Interviewer: The site on this target, an M67 family metallopeptidase from Niallia endozanthoxylica, has a striking phenylalanine on a loop beside a helix. The binder is a nanobody, numbered sequentially rather than by an antibody scheme.

The target is: MKKLVWDAMVDHCLQEAPYEACGLISGKGGKNETIWKMENIEHSSTRFAMDVKQMERVFKTMKLQGEELTGIYHSHPTALPYPSRNDIKNVHYPNAAYFIVSLSFGKPNVKCYRIKNSLVTHLKINVF

The starting nanobody is: EVQLVESGGGLVQAGGSLRLSCVASGIIVSKNYIAWYRQPPGNERDWVATIFRTFIRYADSVKGRFTVSRDNAKNTLYLQMNSLEPEDTATYYCWDYRNEIWGQGTLVTVSS

In silico complex, binder last:
Amino acid sequence: MKKLVWDAMVDHCLQEAPYEACGLISGKGGKNETIWKMENIEHSSTRFAMDVKQMERVFKTMKLQGEELTGIYHSHPTALPYPSRNDIKNVHYPNAAYFIVSLSFGKPNVKCYRIKNSLVTHLKINVF
Amino acid sequence: EVQLVESGGGLVQAGGSLRLSCVASGIIVSKNYIAWYRQPPGNERDWVATIFRTFIRYADSVKGRFTVSRDNAKNTLYLQMNSLEPEDTATYYCWDYRNEIWGQGTLVTVSS
């Protein structure tokens, strides 16, 4: 993950607190990595959802830029950086990396997971 | 140049109160994620409290006793510490997330 994308993701999560923030990340190999800040239509501190039509427009724009969905992020303003039961249940893009930004203890803490068939696998984040 | 300057530390008896100040320059406290940390003698720095806009969090060890606030006109953060215990003895720092800047610290000593 590019440092600029990491910083933008964390900044977005801080700006939306105490509500959960969410968004999409796209890329093309190691050359490009783009953040797409999305509205959390739930307006909630414990849940998030994105508008389906907005997601479709963003996916089309990703494609026009030669990029693909590589990640999905959301924040846990008051919880640990581990997927909740609802997070696991509501996975619609199992090939994406899931970034969770926890704001519950001191400095922001970011963890990354693959979530597939209700199985959670911790992924290593390399920032460059 | 970003600077954070803590003040208001001192010696207080257990059960007493102190109010710490963190005066910022080079950043606007209302627009930055700023935290209070403390370092007990011979130990690592521990998180105490965070304030960013309306987002406020406390460590479990200080909940109900400590209150963080800010005065935007003075570009200053405060840490109101009530019901102080000897275990609260530490050097208290404010910290800015974005610039990774610490203040010089202010010593709080709580005597039994």

How do they meet?

Designer: That phenylalanine is the target's F105, and the binder's framework W47 rests against it. The CDRs reach the surrounding loop and the helix carrying the target's V10, D11 and L14. Every structure and binding change here is a computed prediction, with nothing measured.

Interviewer: The first round makes Y33->H in CDR1 and R98->Y in CDR3. Y33 packs against the target's L14 and P108 and hydrogen-bonds to its G106 backbone; R98 forms a salt bridge with its D11. Should I expect binding to change?

Designer: Yes, for the worse, so the start remains the baseline. No reliable pose emerges. Tyrosine lacks the charge to pair with D11 and histidine has less reach, so either could be responsible.

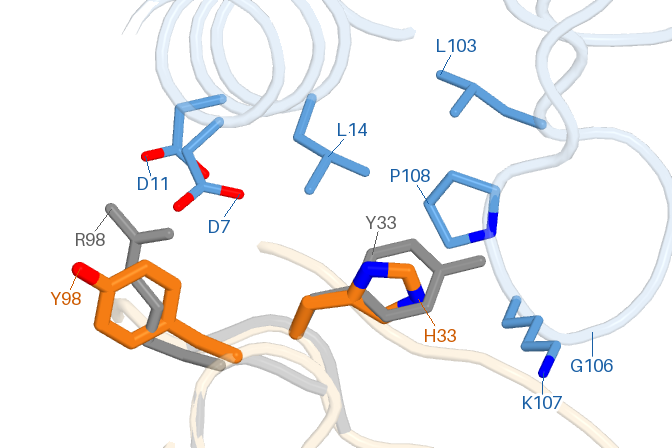
Y33->H and R98->Y near the target's D11, L14 and P108, with old side chains gray, new ones orange and target residues blue. Here and below, any dashes link polar atoms that lie close in one sampled model; some don't hold up in repeat predictions, and the text doesn't count them.

Interviewer: Next come F55->L and R57->N in CDR2. F55 lies against the target's A17 and L103, while R57 only grazes its T78, L103 and S104. Would this variant lose grip?

Designer: No, its predicted grip tightens, and it becomes the baseline. L55 nestles against the target's P18, P77 and L103, while N57 hydrogen-bonds to the L103 backbone and touches S104. The binder's Y33 trades its G106 bond for backbone bonds to L103 and F105. Smaller side chains may let the loop sit closer, though the credit is shared.

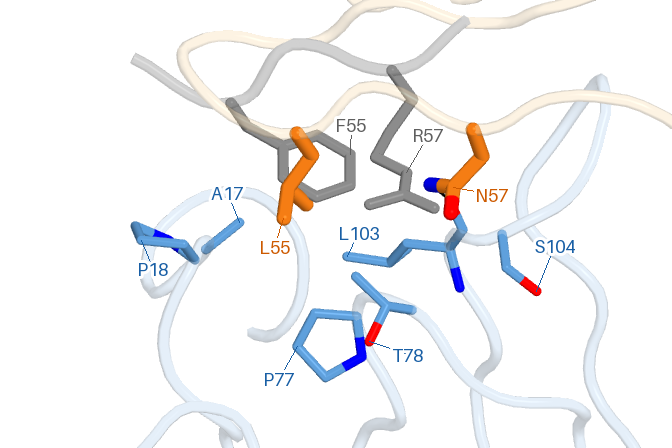
F55->L and R57->N beside the target's P18, P77, L103 and S104.

Interviewer: Take Y33->F with Y97->Q in CDR3. Besides those bonds, Y33 touches the target's L14, L103, K107 and P108; Y97 touches L14, K107 and P108. Is affinity better than the baseline's?

Designer: No, predicted affinity is far poorer, with no dependable pose. Glutamine may cover that largely nonpolar patch badly, but the substitutions can't be separated.

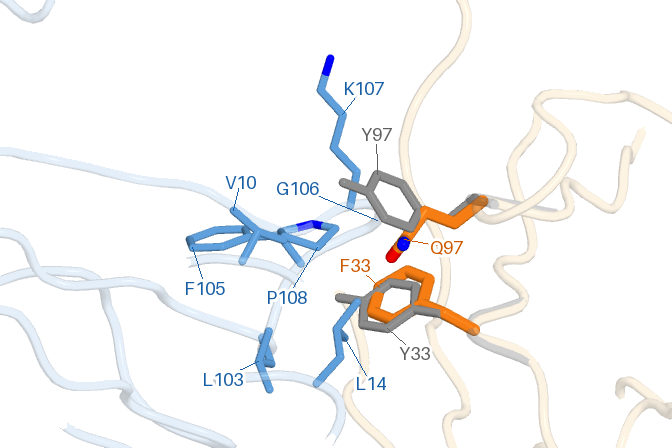
Y33->F and Y97->Q among the target's L14, L103, K107 and P108.

Interviewer: Now R53->M in CDR2 and Y97->I. R53 hydrogen-bonds to the target's Q15 backbone, and Y97 covers the same patch. Is binding increased, decreased or unchanged?

Designer: Sharply decreased in the prediction, and the placement is uncertain. Methionine's side chain can't donate that bond, and isoleucine may be a poor substitute for a flat ring.

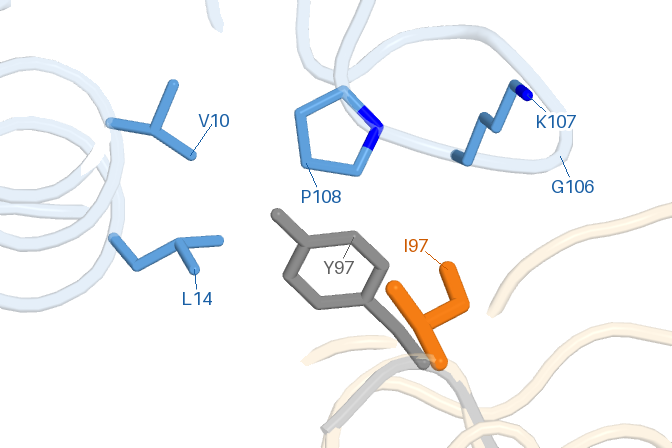
Y97->I near the target's V10, L14 and P108.

Interviewer: Tell me if Y33->D with T54->N compromises binding. Y33 sits between the target's helix and loop; T54, in CDR2, just brushes its P18.

Designer: Yes, predicted binding suffers badly, and no clear pose forms. I suspect aspartate, which would put a charge where a ring meets leucines and proline.

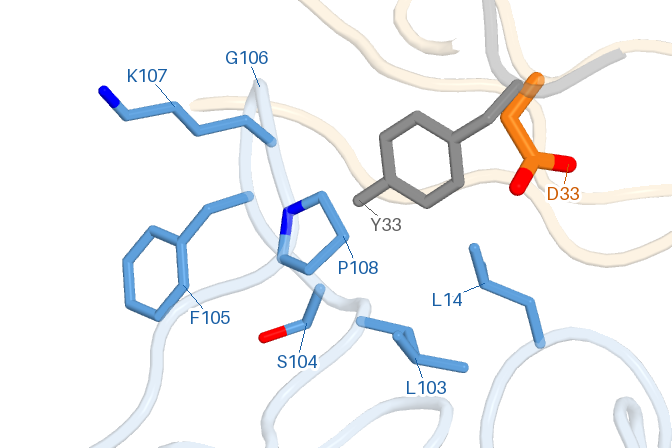
Y33->D beside the target's L14, L103 and P108.

Interviewer: With L55->V and Y97->F, should I expect binding to stay intact? L55 contacts the target's P18, P77 and L103, and Y97 its L14, K107 and P108.

Designer: Expect it to get much worse, with no trustworthy pose. Valine may fall short of the prolines, or the tyrosine hydroxyl may matter, although the contacts show no bond for it.

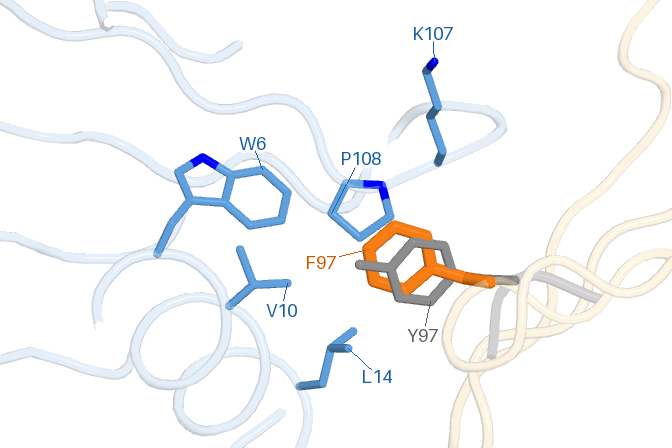
Y97->F near the target's V10, L14, K107 and P108.

Interviewer: Suppose Y33->F accompanies R53->F. Y33 bonds to the target's L103 and F105 backbone, and R53 to that of Q15. Would the grip loosen?

Designer: Yes, greatly, according to the model, which finds no convincing arrangement. Both side chains lose their hydrogen-bonding groups, but this pair can't show which loss matters.

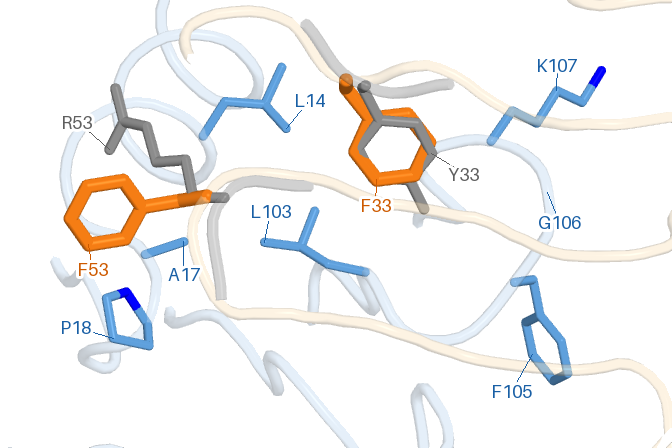
Y33->F and R53->F near the target's L14, A17, L103 and F105.

Interviewer: Another round pairs Y33->F with F52->Y in CDR2. Y33 has those same contacts, and F52 leans on the target's L14 and A17. Does affinity improve?

Designer: Yes, predicted affinity is better, and both substitutions enter the baseline. F33 packs against the target's L14, G106, K107 and P108. Y52 keeps its predecessor's contacts and adds a hydrogen bond to the L14 backbone, which may help. So the hydroxyl at 33 is dispensable here, which casts suspicion on its earlier partners, Y97->Q and R53->F.

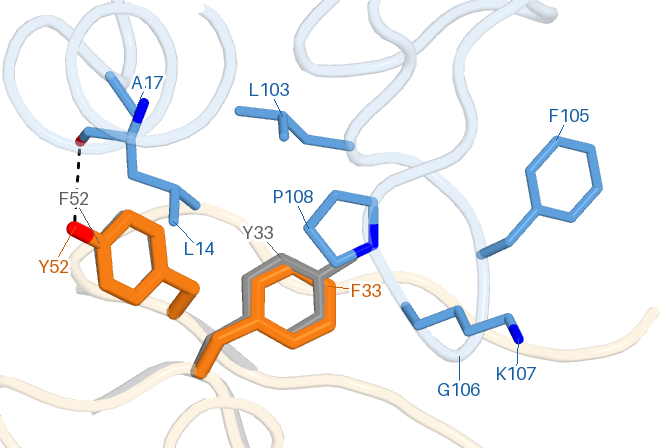
Y33->F and F52->Y around the target's L14, A17 and P108.

Interviewer: How would you classify F33->L with R98->S? F33 has the packing you just described, and R98 pairs with the target's D11.

Designer: A large predicted decrease, without a settled pose. Serine can't form the salt bridge, and leucine may fill the space between helix and loop less well than a ring.

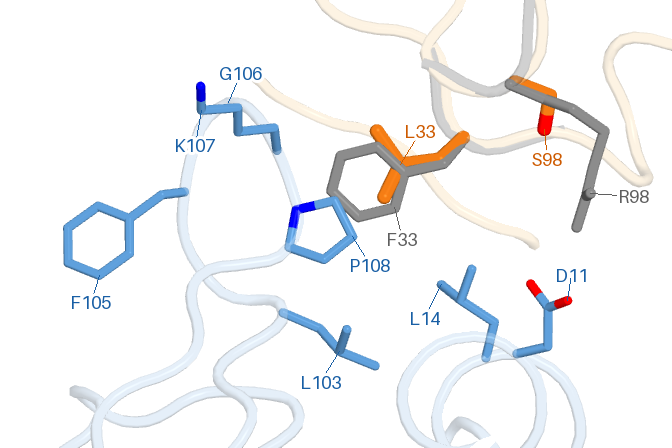
F33->L and R98->S near the target's D11, L14 and P108.

Interviewer: Do Y52->H and Y97->V compromise binding? Y52 touches the target's A17 and bonds to L14, while Y97 now rests on its V10, L14 and P108.

Designer: Yes, severely in the model, leaving the pose in doubt. Valine probably covers too little of that patch, and histidine brings polarity beside L14.

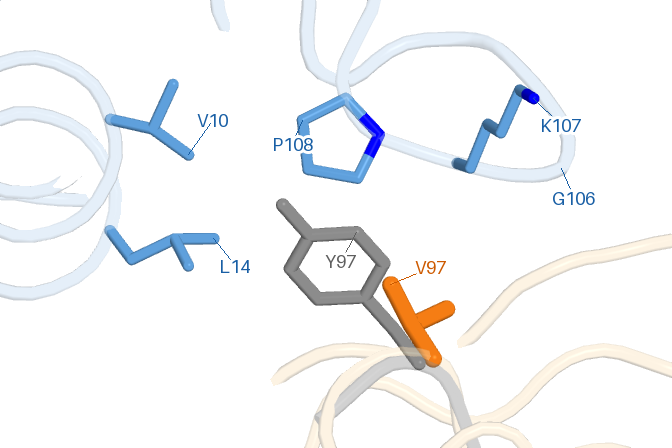
Y97->V beside the target's V10, L14 and P108.

Interviewer: Should I expect a change from Y97->F with R98->Y? The old residues meet the target's V10, L14 and P108, and its D11, respectively.

Designer: Expect a steep change for the worse, with no secure placement. Losing the salt bridge is a plausible cause, but Y97->F has now featured in two losing variants, so keeping the ring may not suffice.

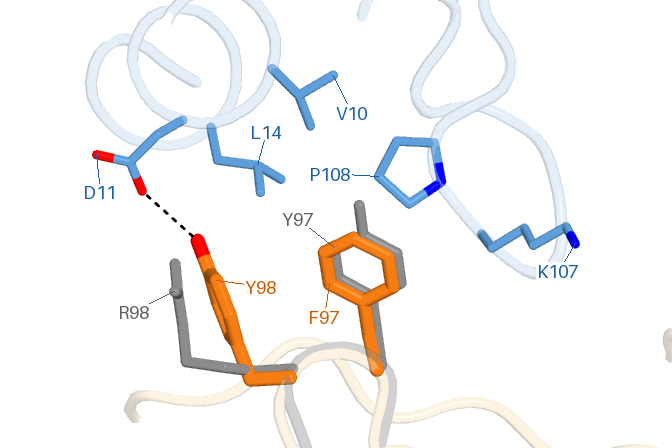
Y97->F and R98->Y near the target's V10, D11 and L14.

Interviewer: Consider A35->E in CDR1 and W95->D in CDR3. A35 touches the target's G106, and W95 lies along its K107. Would the binder lose grip?

Designer: Yes, the computed grip is far looser, and no firm pose appears. Acids near a lysine sound attractive, but tryptophan's broad face is gone, and glutamate probably crowds the glycine.

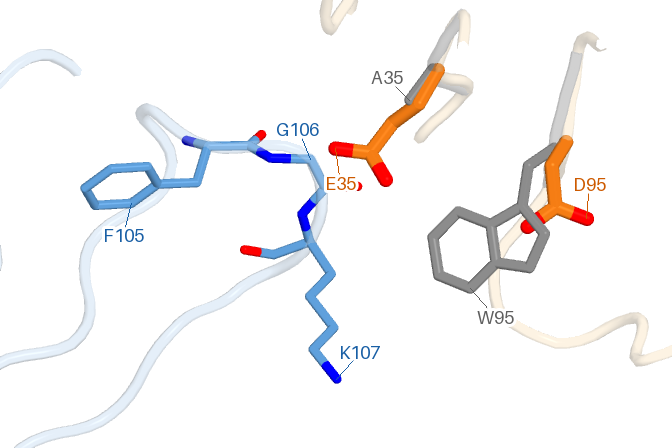
A35->E and W95->D by the target's F105, G106 and K107.

Interviewer: Does T50->I in CDR2, with R98->N, give better affinity? T50 hydrogen-bonds to the target's F105 backbone, and R98 pairs with its D11.

Designer: No, expected affinity is much poorer, and the pose is unresolved. Isoleucine has no hydroxyl and asparagine no charge, so both polar anchors are probably lost.

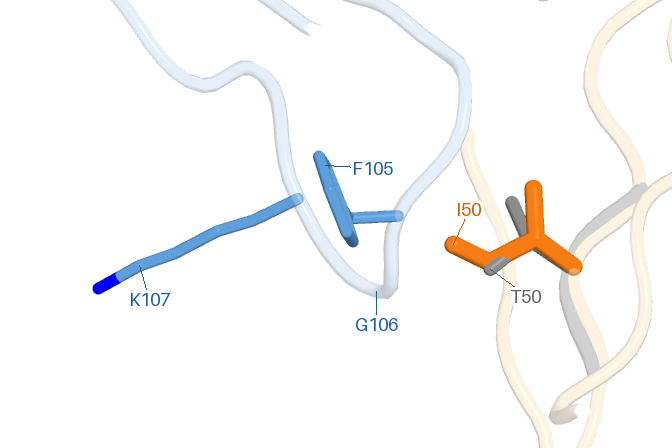
T50->I beside the target's F105, G106 and K107.

Interviewer: Classify A35->Y with Y52->K. A35 sits against the target's G106, and Y52 against its L14 and A17.

Designer: Predicted binding is greatly decreased, with no credible pose. Tyrosine may not fit where alanine does, and lysine brings a charge to a nonpolar spot.

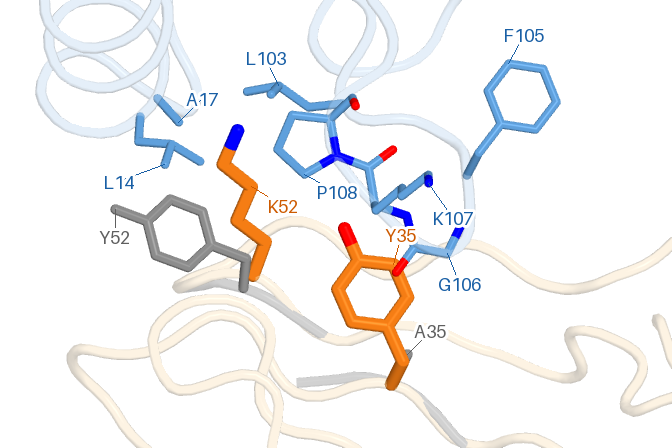
A35->Y and Y52->K near the target's L14, A17 and G106.

Interviewer: Tell me if N32->R in CDR1 and Y52->V compromise binding. N32 has no lasting target contact; Y52 packs against the target's L14 and A17 and bonds to the L14 backbone.

Designer: They don't; they strengthen predicted binding greatly, and both join the baseline. V52 touches only L14, and R32 makes no consistent contact either. The binder's N57 gains a bond to the target's P77 backbone, while A35 leaves G106 and R53 loses a bond to the L14 backbone. Valine may let CDR2 settle differently, but the contacts don't explain so large a gain, and neither substitution is tested alone.

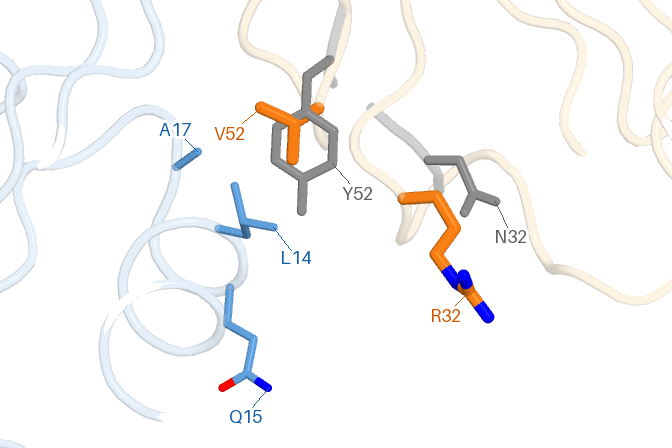
N32->R and Y52->V with the target's L14, Q15 and A17.

Interviewer: Should I expect F33->P and N57->F to leave binding intact? F33 spans the target's L14, L103 and G106 through P108. N57 touches its S104 and bonds to the P77 and L103 backbone.

Designer: No, expect it to become far worse, with no believable pose. Phenylalanine can't make asparagine's bonds, and proline removes the aromatic ring while possibly distorting the backbone.

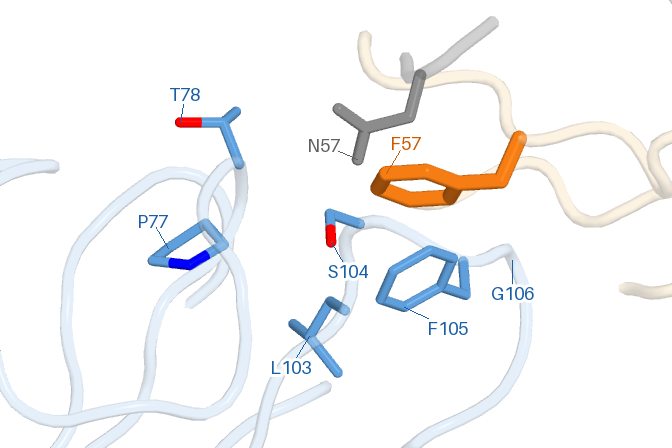
N57->F near the target's P77, L103 and S104.

Interviewer: Would L55->A with Y97->R loosen the grip? L55 contacts the target's A17, P18, P77 and L103, and Y97 its V10, L14 and P108.

Designer: Yes, the modelled grip is much weaker, and the placement unreliable. Alanine probably leaves a gap, while arginine sets a charge against nonpolar side chains.

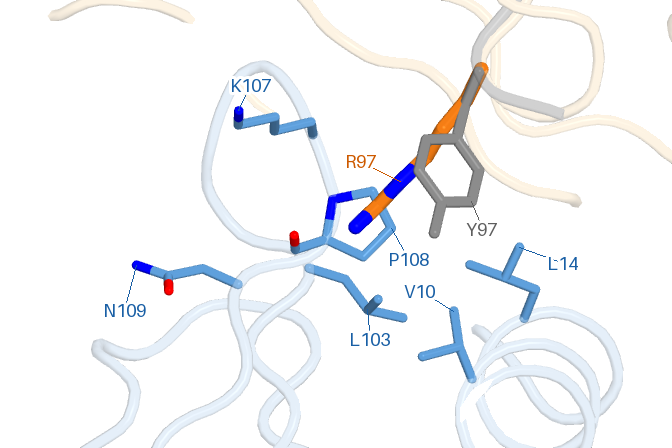
Y97->R beside the target's V10, L14 and P108.

Interviewer: Which design is best overall?

Designer: The one carrying N32->R, Y33->F, F52->V, F55->L and R57->N. It has a confidently modelled interface and is predicted to bind far better than the start.

Its sequence is: EVQLVESGGGLVQAGGSLRLSCVASGIIVSKRFIAWYRQPPGNERDWVATIVRTLINYADSVKGRFTVSRDNAKNTLYLQMNSLEPEDTATYYCWDYRNEIWGQGTLVTVSS

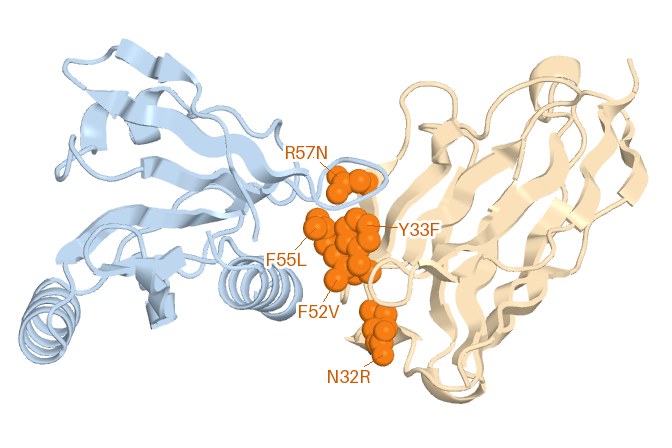
The final complex, with the target pale blue, the binder pale orange and side chains that differ from the start as orange spheres.

Interviewer: So what does this target want from a binder?

Designer: The predictions favor nonpolar cover around the target's L14 and P108, with an aromatic ring at binder position 33, tyrosine at 97 and compact valine at 52. Leucine at 55 suits the target's P18, P77 and L103. The binder's W47 packs against the F105 loop, and W95 against K107.

They also favor side chains that bond to the target's backbone: the binder's N57 to P77 and L103, T50 to F105, Y37 to G106 and R53 to Q15. Arginine at 98 supplies the charge for the target's D11.

Every substitution came paired, so individual roles remain inferences. Still, the predictions argue against replacing Y97 or R98, removing those polar groups, shrinking L55, enlarging A35, or putting charges against the target's nonpolar patch.